Student: The target is dihydrofolate reductase, an enzyme of folate metabolism, from an unclassified Candidatus Epulonipiscium. Its sequence, possibly one domain, is: MINMIVAVSKNNQIGANNALPWNIKEDMKFFRTKTMGKTVIMGRKTYESIGKALPNRKNVILTTNKDLKVDGAIVVTSIEEAIKIAKEDDTFIIGGGEIYNLFMPHAEQLFITQVDTDILGDTTFPEYKDKFRCIEIVDKTDNAQKFNYKFSTWVRI

The starting minibinder, 79 residues long, is: QEPADPEEVLDLFNYFMMTNPGRAKELFGMSPAEIRRYFRGMDFTSSEAAALVELVRKKRDEVAAAVARGDAEDDDFSQ

Structure prediction before any mutation:
Amino acid sequence: MINMIVAVSKNNQIGANNALPWNIKEDMKFFRTKTMGKTVIMGRKTYESIGKALPNRKNVILTTNKDLKVDGAIVVTSIEEAIKIAKEDDTFIIGGGEIYNLFMPHAEQLFITQVDTDILGDTTFPEYKDKFRCIEIVDKTDNAQKFNYKFSTWVRI
Amino acid sequence: QEPADPEEVLDLFNYFMMTNPGRAKELFGMSPAEIRRYFRGMDFTSSEAAALVELVRKKRDEVAAAVARGDAEDDDFSQ
């Protein structure tokens, strides 16, 4: 099953050049719980932000750079190769924006953390509400940082 | 309240780096005390915040070394 997992602002923006006004510990734990022991697919820039493969997960890096080699990761240069790997186990698309755009037609389920904050435009998560039906919402409040957010689960129509 | 295990703290840090690299870049310019206060404001325990301060320092040093070699630029965390 191809899943996408992302945290988005109220105005549908994701992690970017500008500093996000949130970092939600419960969302970080949610990401870990969902992806642990699974396949994760990311773009080169997302990988470089981390600097190494995520432990205890099958790491796949999708890039046009045919010469890239990464210890602890599988590097693929086409979406077809990435999809072939994704069919072997539960798979989570973890970003960035180009990778989300590329996989939106293939994703069967979305895990979206909706943060009730607008941010300055940077990277937009692809429109999803016309192609997916929301099946679960868990409303949350971050009392330390004083904002609301929700974990929403979406399935393809 | 409970101390996070080192594997969990690392995973949370990697998520932070992956999703909010602009904030990470700001933390690189902060003192250890300022970084600790930042993470304590996010409900991290004292033990967790101490571990995160060290992870920020290590990542900052890695990025600085890469820039010095010409392998990367200061905005490598923008995605």

What is the site like?

Tutor: The binder's first helix lies against the target's nonpolar Met28, Phe31, Ile50 and Leu54, near its charged Lys25, Asp27, Arg32 and Arg57 and its loop from Gly15 to Asn23. All structures and binding changes here are computed, not measured.

Student: What would you expect the binder mutations Asn20→Val/Glu48→Gln to do to binding?

Tutor: Probably weaken it greatly. The binder's loop residue Asn20 hydrogen-bonds to target Asn23 and the backbone of Leu20 and Trp22, which valine's side chain cannot do. In helix 4, Gln48 reduces a salt bridge with target Lys25 to a hydrogen bond. Either loss could matter.

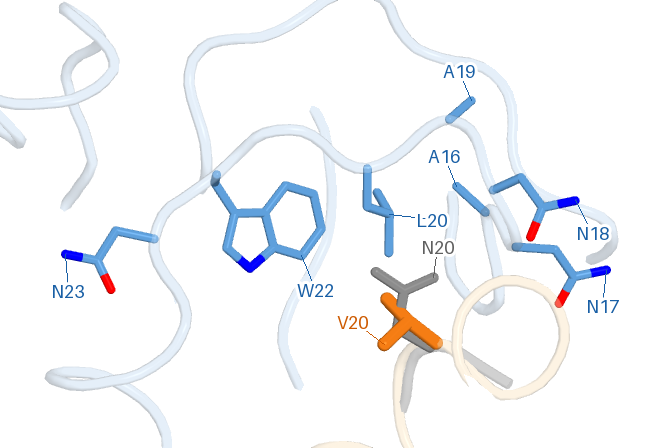
Asn20→Val, old side chain gray and new orange, with target residues including Leu20, Trp22 and Asn23 in blue. Here and below, any dashes link polar atoms that lie close in one sampled model; some don't hold up in repeat predictions, and the text doesn't count them.

Student: Describe the change in predicted affinity from Phe44→Trp/Lys59→Asn.

Tutor: It holds about steady, so the start remains the running best. Either ring at loop position 44 rests against target Lys25 and Met28. Asn59 keeps the hydrogen bond to target Ile50's backbone but loses Ser49's. New contacts with target Lys52 may compensate.

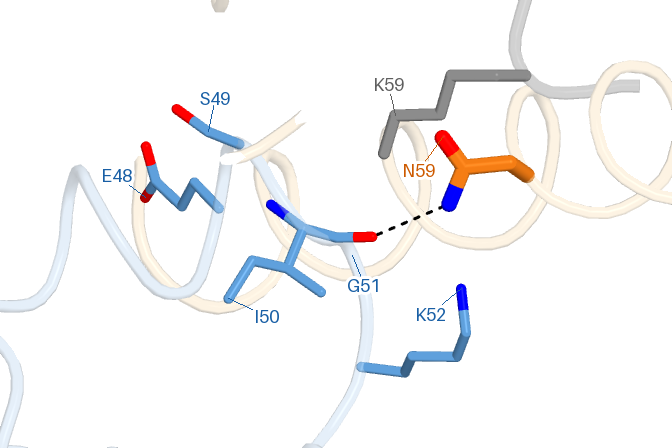
Lys59→Asn beside target Ser49, Ile50 and Lys52.

Student: If Arg23→Phe/Glu26→Ala were the only difference from the running best, would binding remain the same?

Tutor: No, it is predicted to decrease sharply. In helix 2, phenylalanine meets target Trp22 and Ile24 but lacks arginine's hydrogen bond to the Leu20 backbone. Position 26 stays peripheral. The binder shifts, and its Asp11 loses its salt bridges to target Arg32 and Arg57.

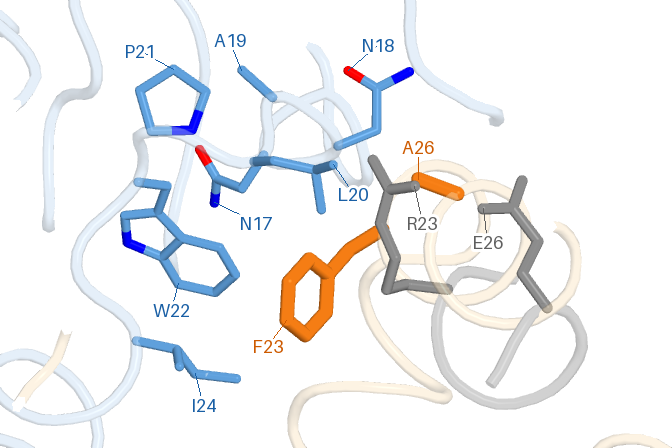
Arg23→Phe/Glu26→Ala near target Ala19, Leu20, Trp22 and Ile24.

Student: What should Asn14→Leu/Asp76→Leu do to binding?

Tutor: The prediction is that it strengthens, making this design the running best. In helix 1, Leu14 keeps asparagine's contacts with target Ile50 and Leu54 and adds Lys52 and Pro55. Leucine plausibly suits this largely nonpolar patch. Loop position 76 has no stable contact before or after, but could still contribute.

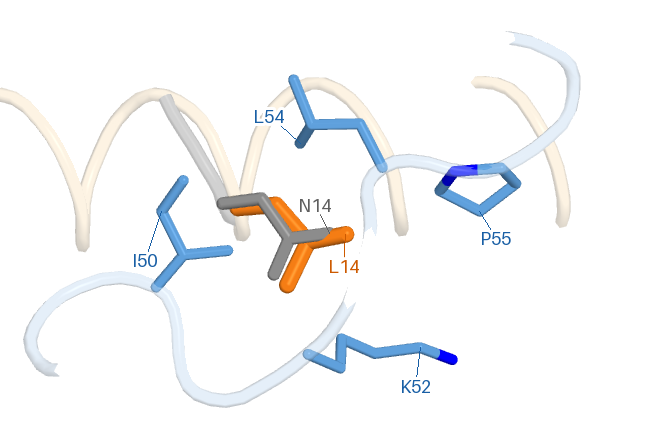
Asn14→Leu among target Ile50, Lys52, Leu54 and Pro55.

Student: How does predicted affinity respond to Phe16→Tyr/Asn20→Met?

Tutor: It falls steeply. In helix 1, Tyr16 keeps phenylalanine's contact with target Met28 but loses Asn23. Met20 touches target Asn23 without asparagine's hydrogen bonds. As with valine, a nonpolar side chain may leave the target loop's polar groups unsatisfied.

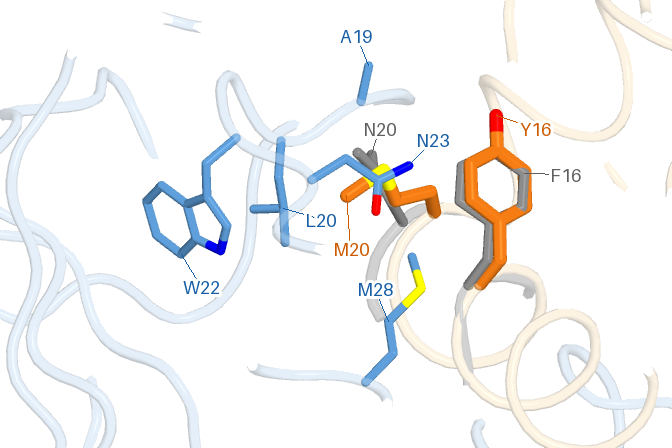
Phe16→Tyr/Asn20→Met near target Leu20, Asn23 and Met28.

Student: Would binding stay the same with Asp11→Glu/Pro21→Gln?

Tutor: No, a large decrease is predicted. In helix 1, Glu11 retains the salt bridges to target Arg32 and Arg57, while Gln21 in helix 2 gains hydrogen bonds to target Asn18 and Ser49. However, binder Asn20 and Arg23 lose contacts with target Leu20, perhaps outweighing those gains.

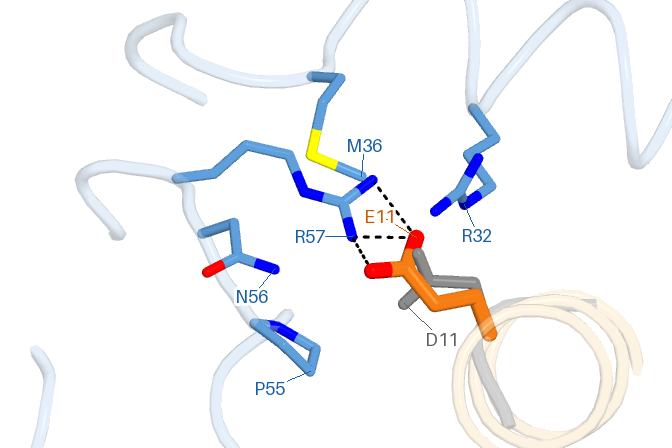
Asp11→Glu beside target Arg32 and Arg57.

Student: What do you expect from Phe16→Asn/Gly41→Gln?

Tutor: Much weaker predicted binding. Asn16 still touches target Met28 and now hydrogen-bonds to Asn23, while position 41 in helix 3 only grazes the target either way. A small amide may be a poor substitute for the ring's broad nonpolar surface.

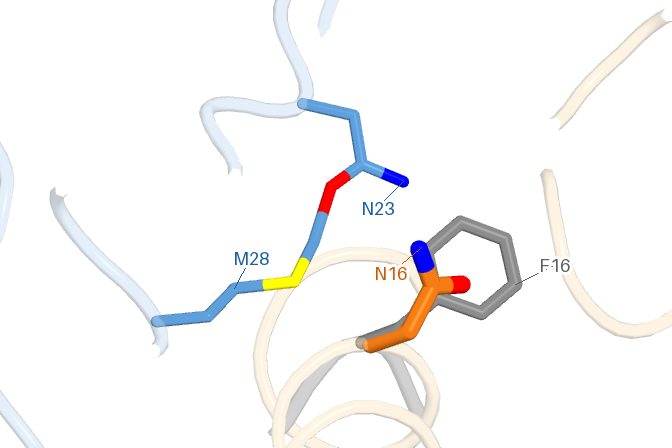
Phe16→Asn with target Asn23 and Met28.

Student: Describe what Met42→Ala/Lys59→Arg does to predicted affinity.

Tutor: It rises, and this design becomes the running best. In helix 3, Ala42 keeps methionine's contact with target Asn23 but gives up Met28. In helix 4, Lys59 only skims the target in the previous best, whereas the longer arginine hydrogen-bonds to target Glu48's backbone. That bond may help, though neither mutation is tested alone.

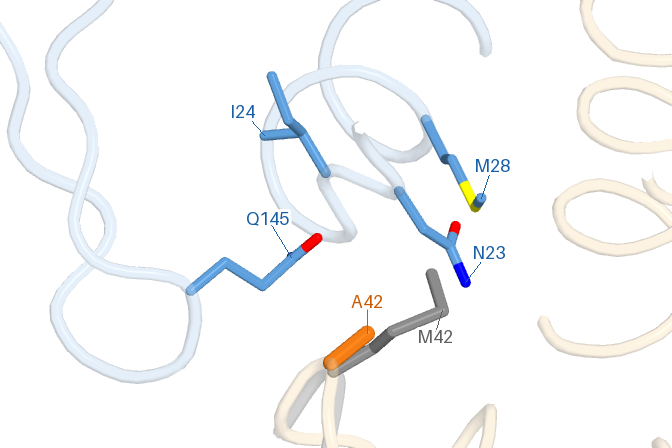
Met42→Ala near target Asn23 and Met28.

Student: With only Lys25→Arg/Ala42→Leu added, would binding remain the same?

Tutor: Yes, roughly, in the prediction, so neither is kept. Arg25 in helix 2 hydrogen-bonds to target Asn17's backbone, where lysine has no lasting contact, and Leu42 reaches target Gln145 as well as Asn23. Extra contacts need not improve a design.

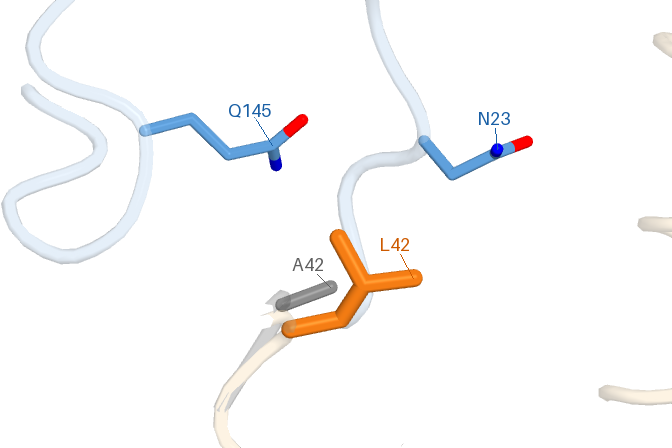
Ala42→Leu with target Asn23 and Gln145.

Student: How would you expect Phe16→Leu/Met17→Lys to affect binding?

Tutor: It would probably weaken considerably. Lys17 keeps methionine's contact with target Ile50 and adds a hydrogen bond to its backbone, but Leu16 scarcely reaches target Asn23 and Met28. Being nonpolar may not suffice at position 16.

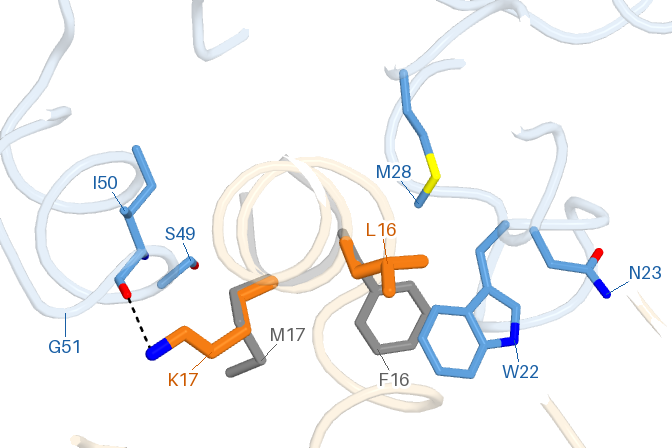
Phe16→Leu/Met17→Lys near target Asn23, Met28 and Ile50.

Student: What happens to predicted affinity with Glu7→Pro/Phe16→Ala?

Tutor: It drops sharply, and no reliable pose emerges, so contacts cannot explain it. Glu7 only brushes target Arg32 beforehand, but proline could disturb helix 1, and alanine removes the ring that meets target Asn23 and Met28.

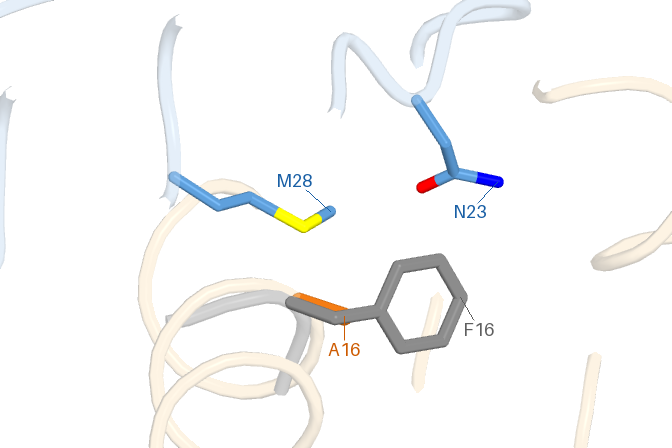
Phe16→Ala with target Asn23 and Met28.

Student: Would Met18→Ile/Gln79→Ser leave binding unchanged?

Tutor: Yes, it is predicted to be similar, and the running best stands. In helix 1, the branched Ile18 keeps target Thr46 and Ile50, trading Phe31 and Ile94 for Leu54. The binder's last residue loses its backbone hydrogen bond to target Asn17. The pocket around position 18 seems to tolerate either nonpolar shape.

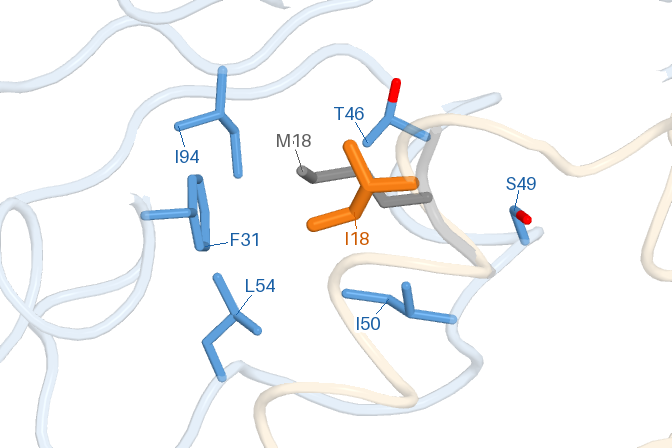
Met18→Ile among target Phe31, Thr46, Ile50, Leu54 and Ile94.

Student: What would Tyr15→Phe/Gly22→Ala be expected to do to binding?

Tutor: Probably weaken it a great deal. In helix 1, Phe15 still lies against target Met28 and Phe31, but lacks the hydroxyl that hydrogen-bonds to target Asp27. Ala22 settles closer to target Asn18 and Ala19. Depriving a carboxylate of its partner is the likelier cost.

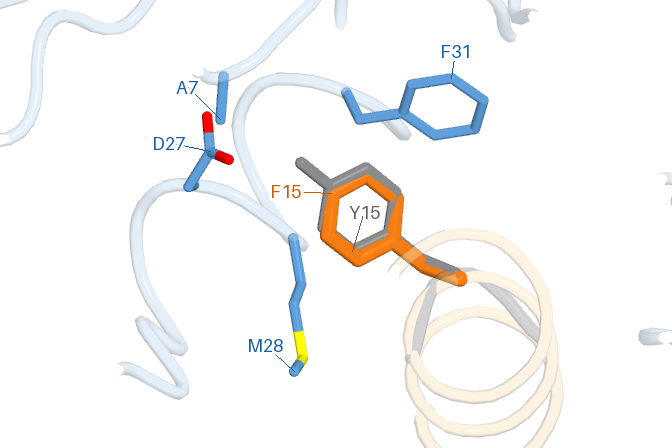
Tyr15→Phe beside target Asp27, Met28 and Phe31.

Student: Describe predicted affinity after Glu26→Leu/Phe39→Leu.

Tutor: It falls a long way. Old and new side chains alike hardly reach the target, position 26 near Ala19 and position 39 near Asn23, so direct contacts explain little. Binder Asn20 loses its hold on target Leu20, suggesting an indirect effect.

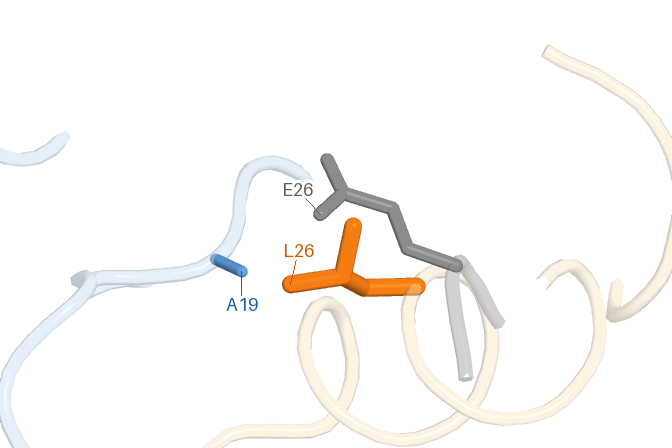
Glu26→Leu near target Ala19.

Student: If Thr19→Ser/Glu48→Asp were the only change, would binding hold?

Tutor: No, modelled binding decreases greatly. Binder Asp48 keeps the salt bridge to target Lys25, while Ser19 loses threonine's faint contact with target Gly15 and Leu20. The binder repositions, and its Asn20 and Arg23 lose their hydrogen bonds to target Leu20, which may explain the decline.

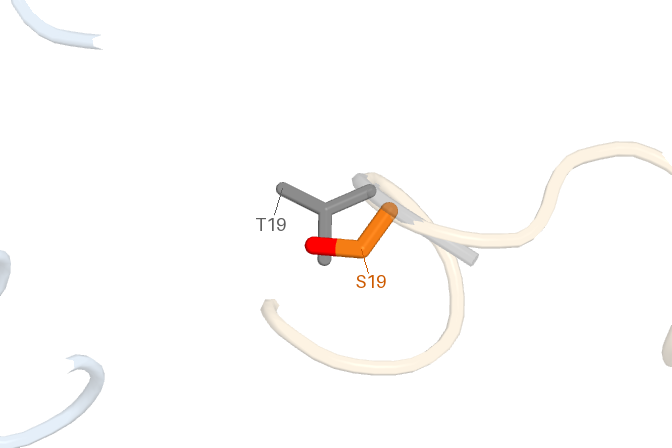
Thr19→Ser, with no target residue near enough to draw.

Student: What is your expectation for Phe39→Ile/Phe44→Met?

Tutor: Far weaker computed binding. Ile39 in helix 3 meets target Asn23 more closely, but Met44 loses the ring's contacts with target Lys25 and Met28. The pose moves, and binder Phe16 also leaves Met28. A flexible chain may brace this region less well than a ring.

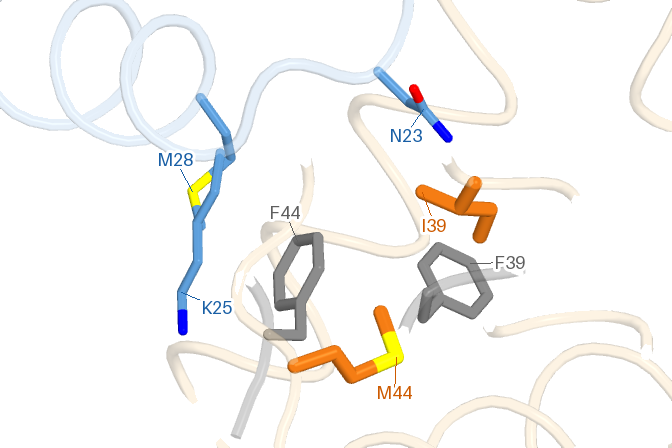
Phe39→Ile/Phe44→Met near target Asn23, Lys25 and Met28.

Student: How does Asp11→Glu/Ala42→Gly change predicted affinity?

Tutor: It falls heavily. Glu11 keeps the salt bridge to target Arg57 but not Arg32, and Gly42 nearly loses target Asn23 and may loosen helix 3. Both designs containing Glu11 fare badly, hinting that the longer acid fits poorly, though each carries another mutation.

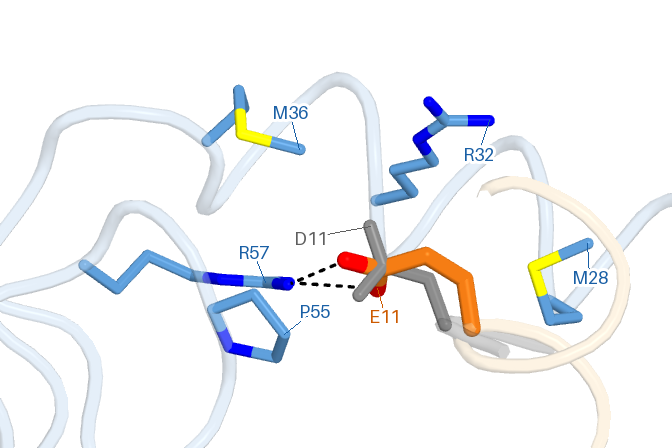
Asp11→Glu with target Met28, Arg32 and Arg57.

Student: Which design is best overall?

Tutor: The one carrying Asn14→Leu/Met42→Ala/Lys59→Arg/Asp76→Leu, with a confidently modelled interface and better predicted binding than the start. In it, Leu76 touches target Glu48. Its sequence is: QEPADPEEVLDLFLYFMMTNPGRAKELFGMSPAEIRRYFRGADFTSSEAAALVELVRKRRDEVAAAVARGDAEDDLFSQ

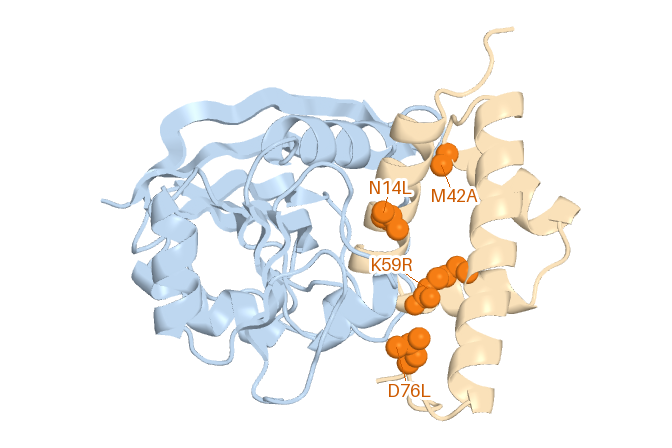
The final complex, target pale blue and binder pale orange, with side chains that differ from the start as orange spheres.

Student: What does this target want from a binder?

Tutor: Mutations come in pairs here, so single-position lessons are inferences. Along the binder's first helix, the predictions favor a short acid at 11 for target Arg32 and Arg57, leucine at 14 near target Leu54, tyrosine at 15 for target Asp27, phenylalanine at 16 against target Met28, and a nonpolar side chain at 18.

Elsewhere they favor binder Asn20 and Arg23 hydrogen-bonding to the target loop's backbone, a ring at 44 and glutamate at 48 beside target Lys25, and Ala42 together with Arg59. They disfavor replacing Phe16, removing Tyr15's hydroxyl, or putting nonpolar side chains at 20 and 23.